The target is large ribosomal subunit protein bL17 from Wigglesworthia glossinidia brevipalpis.

Here is its sequence: MRHRNTGRYLGRNSSHRDSMLKNMIISLIRYEIIHTTLQKAKELRKILEPLITISKINSISNRRNIYSKIRNNEIIHKLFNDIGPRFLKKNGGYLSILKSGYRKGDNAYMAYIKFTNTKKNI

And here is our starting antibody Fv: VH: EVQLVQSGAEVKKPGASVKVSCKASGYDFELYIMHWVRQAPGQGLEWIGGITVATGYAKYRQKFQGRVTMTADTSTSTVYMELSSLRSEDTAVYYCARSGPGYEGSGIPHALDVWGQGTLVTVSS VL: DVQVTQSPSSLSASVGDRVTITCRSSQSLLDSNGKNALSWYLHKPGKAPQLLIYEASNRASGVPDRFSGSGSGTDFTLTISSLQPEDFATYYCMQSYGWPYTFGQGTKVEIK

A model of the two together, with the target as the first chain:
Amino acid sequence: MRHRNTGRYLGRNSSHRDSMLKNMIISLIRYEIIHTTLQKAKELRKILEPLITISKINSISNRRNIYSKIRNNEIIHKLFNDIGPRFLKKNGGYLSILKSGYRKGDNAYMAYIKFTNTKKNI
Amino acid sequence: EVQLVQSGAEVKKPGASVKVSCKASGYDFELYIMHWVRQAPGQGLEWIGGITVATGYAKYRQKFQGRVTMTADTSTSTVYMELSSLRSEDTAVYYCARSGPGYEGSGIPHALDVWGQGTLVTVSS
Amino acid sequence: DVQVTQSPSSLSASVGDRVTITCRSSQSLLDSNGKNALSWYLHKPGKAPQLLIYEASNRASGVPDRFSGSGSGTDFTLTISSLQPEDFATYYCMQSYGWPYTFGQGTKVEIK
Repeated sequence: MRHRNTGRYLGRNSSHRDSMLKNMIISLIRYEIIHTTLQKAKELRKILEPLITISKINSISNRRNIYSKIRNNEIIHKLFNDIGPRFLKKNGGYLSILKSGYRKGDNAYMAYIKFTNTKKNI
Repeated sequence: EVQLVQSGAEVKKPGASVKVSCKASGYDFELYIMHWVRQAPGQGLEWIGGITVATGYAKYRQKFQGRVTMTADTSTSTVYMELSSLRSEDTAVYYCARSGPGYEGSGIPHALDVWGQGTLVTVSS
Repeated sequence: DVQVTQSPSSLSASVGDRVTITCRSSQSLLDSNGKNALSWYLHKPGKAPQLLIYEASNRASGVPDRFSGSGSGTDFTLTISSLQPEDFATYYCMQSYGWPYTFGQGTKVEIK
């Protein structure tokens, strides 16, 4: 849920930021790793981990719940058929943030955010 | 120097499998995505699939689903592509190529900036 | 799946000519950051493909400035302002808006 808006400027910024965050969530679920600012990575984790918890139970109501937040059938399918089952035995801690230092130019502090490994790939 | 070095040419019979390796060096292997692309004689480039090295998640083009498996070994910085039930139309040069994970970071997001030298796989009866 | 279509399939040109290749996508490739998920590659027989342009208009490192990319949304263009002997190759566009990635059919640039 977004913070309470206090005016038109904040409402417009919240709508633009909300759209950007939804597209970042789609990219993170699709590719399972993205590189962004540390601040955005932390915000993404806060938003996405509850959705992963919901996705552990593949029910009609849970699918509708996530669809209302992320209107993307590919992502819904992956959440319920892959990501949720992958993390069935974990309670939180589904996403890892790896700090990667300052970006040249604007000196933003950067990070990778990815799904936490549950087992080695061999 | 960023490099992708592939295993050597293979000759296979129809119905067999082939496993091509791609060894990465000169960059942080776990932070990039690896892709496989092929070119059959007289044909264009064809994307086969990609693997997120950090998690082992792979996605394939539908026509290869069920015949292709991509894996990554982080201890050797190597990605593998195995293609089974080979047919003569699978004769091609197979390339690995990397992309950045994208969004706002450094590296070239979602474009194939470094390529392996290619591996010729010949399927003949 | 997103499809991309190149035009022409081949062309003949002389050294010094201006060459234009187009790529059209079945859907917009413009993302929420204002970036187009479209890249251009050069491919010569016996060599690996080489990235020329990413995000529709950005030259990759080491690519000469005679190569330029333009366009947004569904329509994209690669331009070679003055063709050089080393530019005779096959050119591909690729969309990377999402998986699966797709290449255009290729444009073969031949010496006249």

Every structure and outcome we discuss is a prediction from a model, and none has been checked by experiment.

## Design 1

We begin with H:Y57R, H:H110L and L:W99Y, where H: and L: mark the heavy and light chains, each numbered sequentially, and target residues carry no prefix. Computed binding goes down sharply.

The tyrosine at H:57 lies against the target's E32 and K78. Arginine gives up K78 and forms salt bridges with E32 and D82, but it also brings its positive charge close to R86. The other two new side chains still touch Y31. Repulsion may contribute, though we cannot separate three simultaneous substitutions. We keep the starting design.

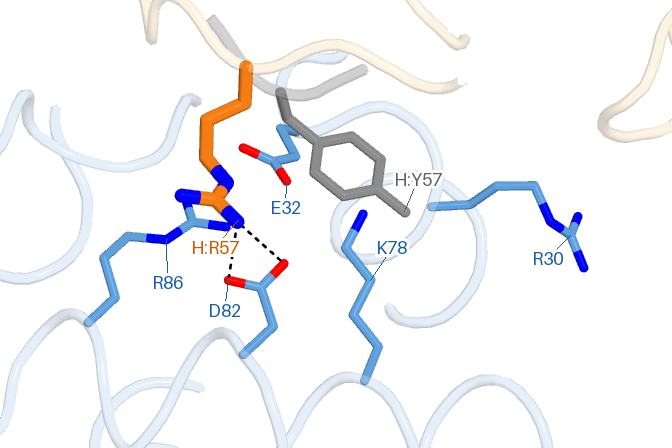
Here is H:Y57R, with the old side chain in gray, the new one in orange, and target residues including E32, K78, D82 and R86 in blue. Only one of the repeated predictions is pictured each time, with dashes for its possible hydrogen bonds; the text goes by what most predictions agree on, which may be fewer bonds.

## Design 2

Next come H:G105S, H:H110L and L:G98E, which together are predicted to be neutral. Serine loses the glycine's backbone hydrogen bond to target H35, leucine lets go of Y31, and L:98 still only grazes the target. Meanwhile, H:K59 gains a salt bridge to E74, which may offset the losses. Nothing is carried forward.

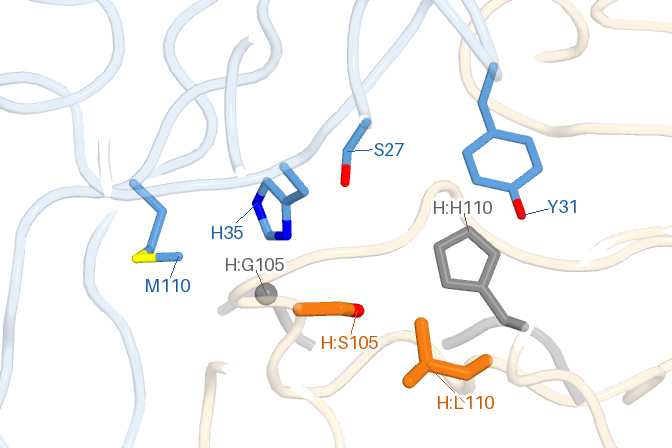
We see H:G105S and H:H110L with target S27, Y31, H35 and M110.

## Design 3

What about H:L31V alone? Computed binding stays about level. Valine is shorter than leucine, yet it keeps the contact with Y112 and adds one with target I33. Either aliphatic side chain seems to suit this hydrophobic patch, and we stay with leucine.

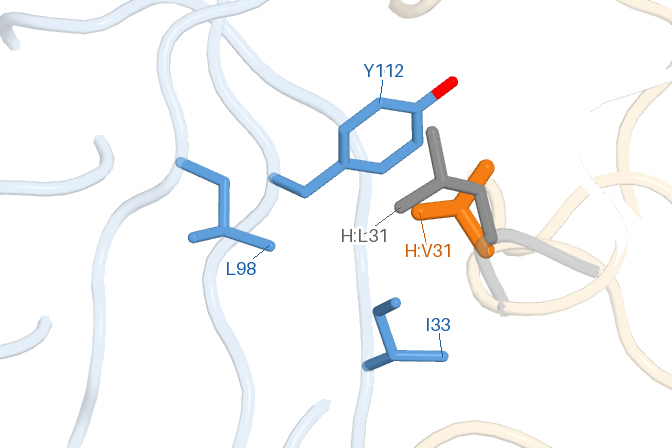
This is H:L31V with target I33, L98 and Y112.

## Design 4

Now we take H:Y57R by itself, and it is computed to be unfavorable. Again arginine pairs with D82, loses K78 and sits near R86. Notice that this surface mixes acids and bases. A neutral ring can plausibly rest there without the repulsion that a cation meets, so a new salt bridge need not be a net gain. Tyrosine stays.

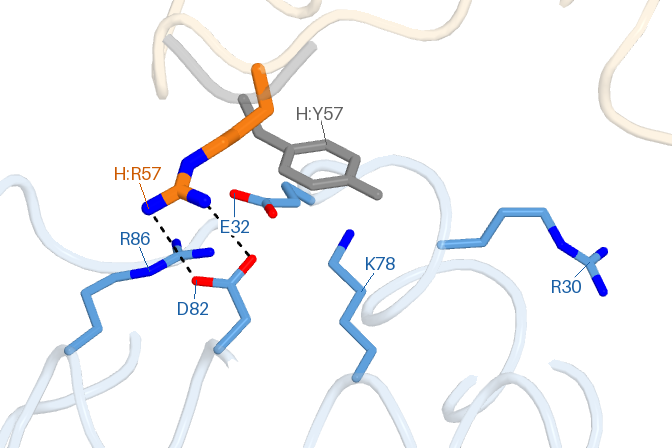
H:Y57R appears with target R30, E32, K78, D82 and R86.

## Design 5

The substitution H:T55S is predicted to be neutral. Serine retains the hydroxyl group and the hydrogen bond to E32, but without threonine's methyl it no longer reaches F115. That contact may be worth little, or new salt bridges elsewhere, to E74 and R103, may compensate. Our starting sequence remains the best design so far.

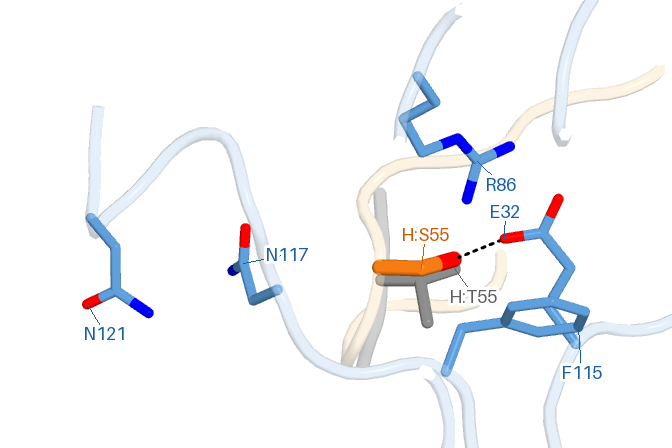
Here we have H:T55S with target residues including E32 and F115.

## Design 6

With L:W99Y on its own, computed binding goes up. Both tryptophan and tyrosine sit against target Y31, but now L:Y101 joins in. Perhaps the smaller ring leaves room for a neighbor to close around Y31. This substitution was also in design 1, so a losing combination can hide a useful change. We carry it forward in the new best design so far.

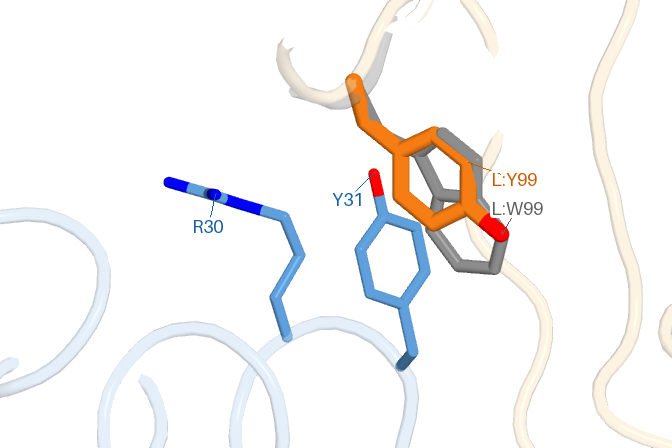
This view shows L:W99Y with target R30 and Y31.

## Design 7

On that background we try H:I33F, and computed binding is essentially unchanged. Isoleucine touches Y31, while the larger phenylalanine spans both Y31 and target I33. However, H:T52 loses its own contact with I33, and L:Y101 comes away from Y31. It looks like an even trade, and we do not adopt it here.

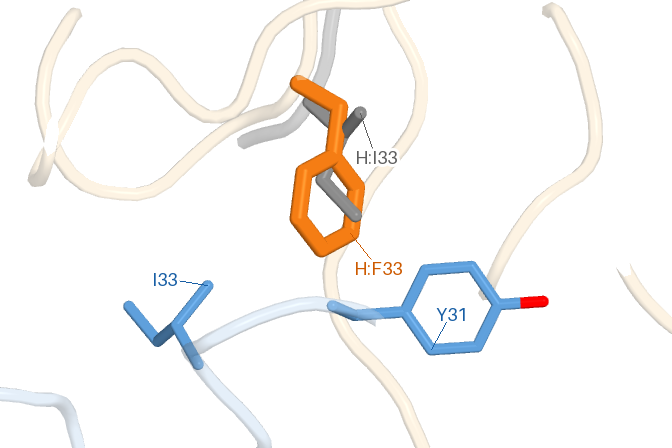
We see H:I33F with target Y31 and I33.

## Design 8

The combination of H:I33H, H:Y103F and H:I108P is predicted to be strongly deleterious. In the best design so far, H:Y103 nestles against N23, M24, S27 and I34, and its backbone hydrogen-bonds to that of H35. Here the antibody shifts, and phenylalanine contacts only H35.

The new histidine and proline both touch Y31, but H:T52 loses its hydrogen bond to that residue's backbone. Proline might distort the third heavy-chain loop, although no single cause is isolated. We discard all three.

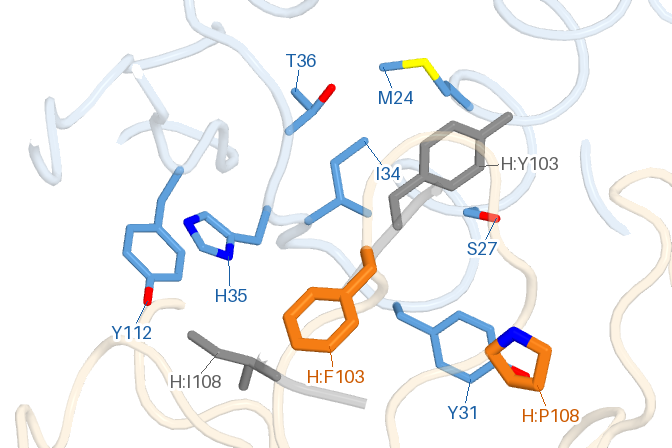
H:Y103F and H:I108P are drawn with target residues including M24, S27, Y31, I34 and H35.

## Design 9

Now consider H:T52N, H:A54F and H:S106Y. Computed binding goes down steeply. Beforehand, threonine bonds to the backbone of Y31, alanine brushes I33, K114 and N117, and serine rests on H35. Afterward, the antibody cannot be placed reliably, so we have no new contacts to interpret. Two bulky rings may crowd the interface, or the threonine's bond may be missed. None is kept.

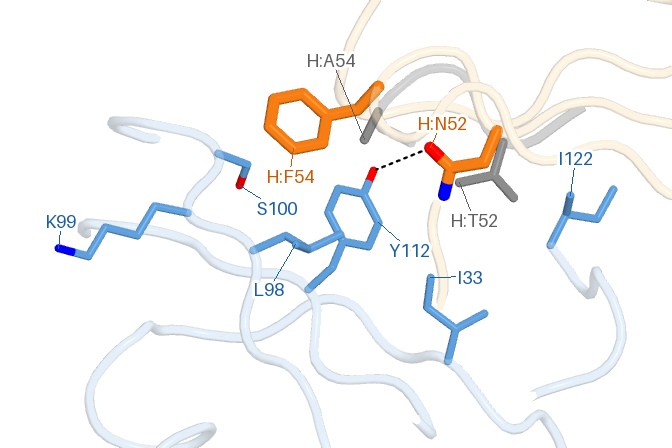
With the old binder laid onto the new pose, we see H:T52N and H:A54F with target residues including I33, L98 and Y112.

## Design 10

Here H:I33F returns alongside H:I108G and L:P100D, and the set is computed to be favorable. Phenylalanine again spans Y31 and target I33. Neither of the other positions makes a lasting target contact, before or after.

Their neighbors do rearrange around Y31: H:P109 settles against it and the backbone of L:G98 hydrogen-bonds to it, while H:H110 and L:Y101 withdraw. Since phenylalanine alone was neutral, adding a glycine or removing a proline may help the loops adjust. All three enter the best design so far.

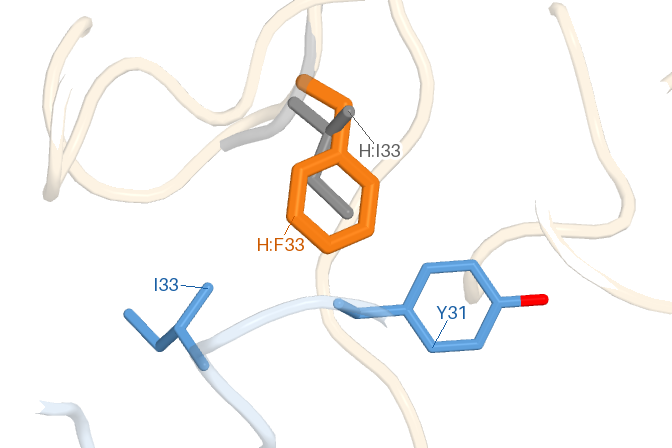
This close-up shows H:I33F with target Y31 and I33.

## Design 11

When we introduce H:Y57T, H:Y103M and H:E104K, computed binding goes far down. Both tyrosines had supplied packing surface, and H:E104 had formed a salt bridge with K40 and hydrogen bonds with H35, T36, T37 and R103. Lysine would put a positive charge beside K40 and R103. That makes it a reasonable suspect, but no trustworthy pose emerges, and the lost rings could matter too. We drop the set.

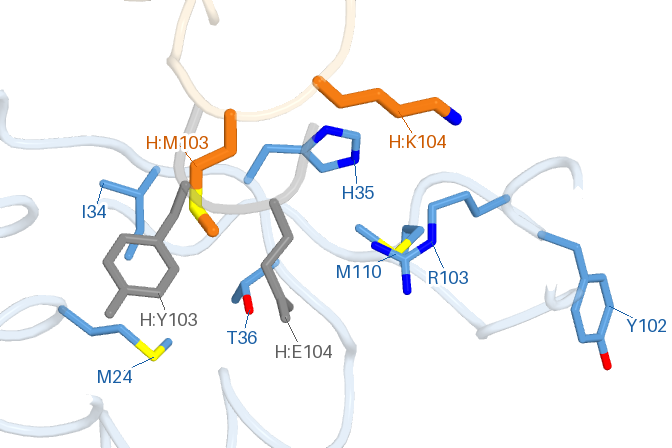
Here are H:Y103M and H:E104K with target residues including M24, H35, T36 and R103.

## Design 12

Taken alone, H:Y103F is predicted to be neutral. The ring still contacts N23, M24, S27 and I34, and now M20 as well, while the backbone bond to H35 passes to H:G102. The hydroxyl therefore seems dispensable, and its removal alone probably does not explain design 8. The best design so far is unchanged.

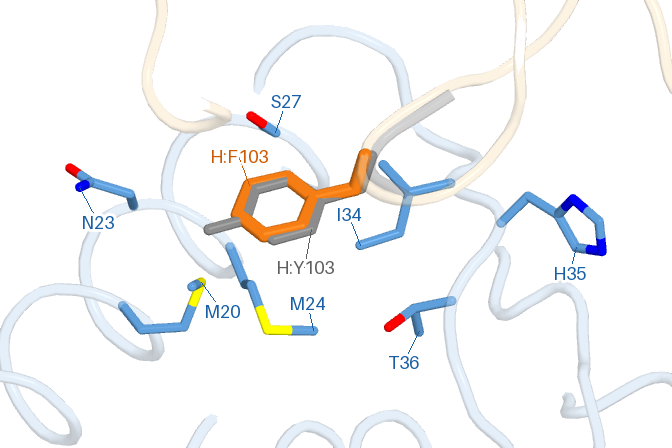
H:Y103F is shown with target residues including M20, N23, M24, S27 and I34.

## Design 13

Together, H:Y103L, H:G105N and H:P109I are predicted to be deleterious. Leucine touches only H35 in place of the tyrosine's broad patch, asparagine finds no stable partner, and isoleucine keeps the proline's contact with Y31. Nearby, H:P101 stops packing against I33 and Y112, and the backbone bonds to H35 rearrange. The loop as a whole may fit less well, and we leave these substitutions behind.

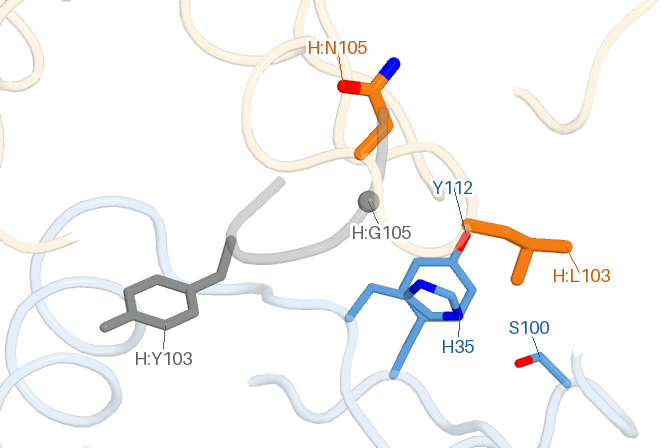
We see H:Y103L and H:G105N with target H35, S100 and Y112, the old binder overlaid on the new pose.

## Design 14

We next combine H:Y103F with L:D31L and L:Y97L. Computed binding goes up slightly. This time phenylalanine loses the tyrosine's packing and only skims H35. Position L:31 still has no persistent target contact, and L:L97 just grazes R30 and Y31. Hydrogen bonds to R103 and Y31 also disappear elsewhere, so the contacts do not explain this small gain. We carry all three forward.

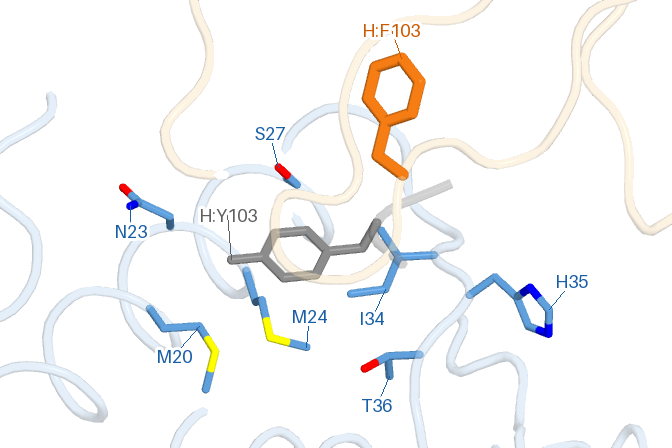
This is H:Y103F with target residues including N23, M24, S27, I34 and H35.

## Design 15

The substitutions H:T52M, H:F103S and H:E104Y are computed to be highly unfavorable. Methionine lacks the hydroxyl that threonine offers to the backbone of Y31, and tyrosine cannot reproduce the glutamate's salt bridges to K40 and R103. Serine replaces a ring that had little target contact. The lost polar interactions are a plausible cause, but there is no dependable pose to confirm it. We keep none of them.

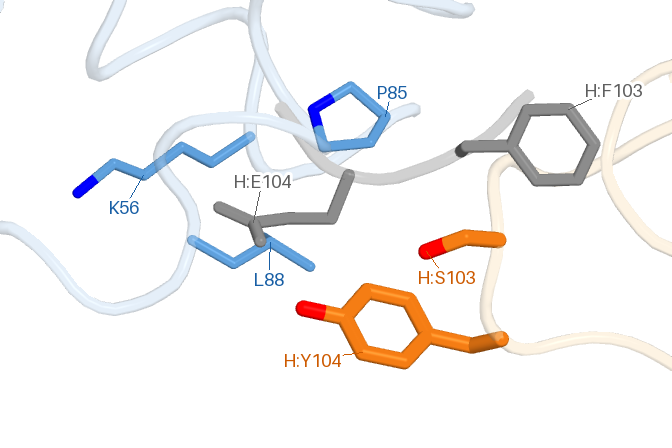
H:E104Y and H:F103S appear with target K56, P85 and L88, the old binder superimposed on the new pose.

## What the predictions favor

The overall best is design 14, with computed binding far above the start and a confidently predicted interface. It carries H:I33F, H:Y103F, H:I108G, L:D31L, L:Y97L, L:W99Y and L:P100D.

Here is its sequence: VH: EVQLVQSGAEVKKPGASVKVSCKASGYDFELYFMHWVRQAPGQGLEWIGGITVATGYAKYRQKFQGRVTMTADTSTSTVYMELSSLRSEDTAVYYCARSGPGFEGSGGPHALDVWGQGTLVTVSS VL: DVQVTQSPSSLSASVGDRVTITCRSSQSLLLSNGKNALSWYLHKPGKAPQLLIYEASNRASGVPDRFSGSGSGTDFTLTISSLQPEDFATYYCMQSLGYDYTFGQGTKVEIK

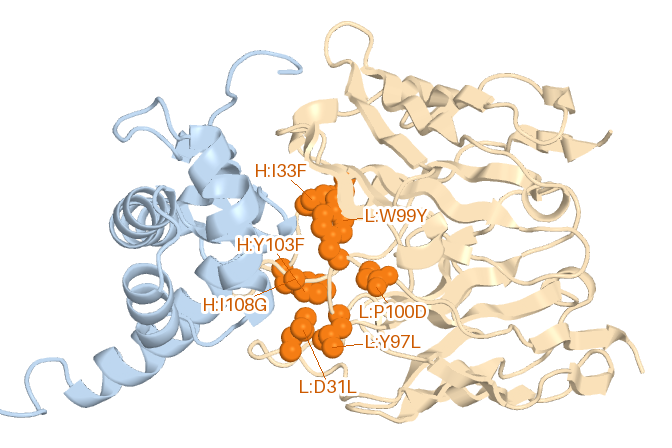
The whole final complex has the target in pale blue, the binder in pale orange, and side chains that differ from the start as orange spheres.

So what does this target want? Around Y31, the predictions favor aromatic packing, supplied by H:F33 and L:Y99. Tyrosine in place of tryptophan at L:99 is our only gain traced to a single substitution. Nonpolar H:L31 and H:P101 cover Y112, and valine serves equally well at H:31.

The favored polar contacts use small hydroxyl side chains: threonine at H:52 for the backbone of Y31, and threonine or serine at H:55 for E32. Beside them, a small alanine at H:54 meets K114, and tyrosine at H:57 lies across E32 and K78. Glutamate at H:104 complements T36, K40 and R103, while H:103 accepts either tyrosine or phenylalanine.

The clearest thing to avoid is arginine at H:57. The predictions also discourage replacing H:T52 or H:E104, putting large rings at H:54 and H:106, placing proline at H:108, or removing the ring at H:103, although those warnings all come from combined substitutions.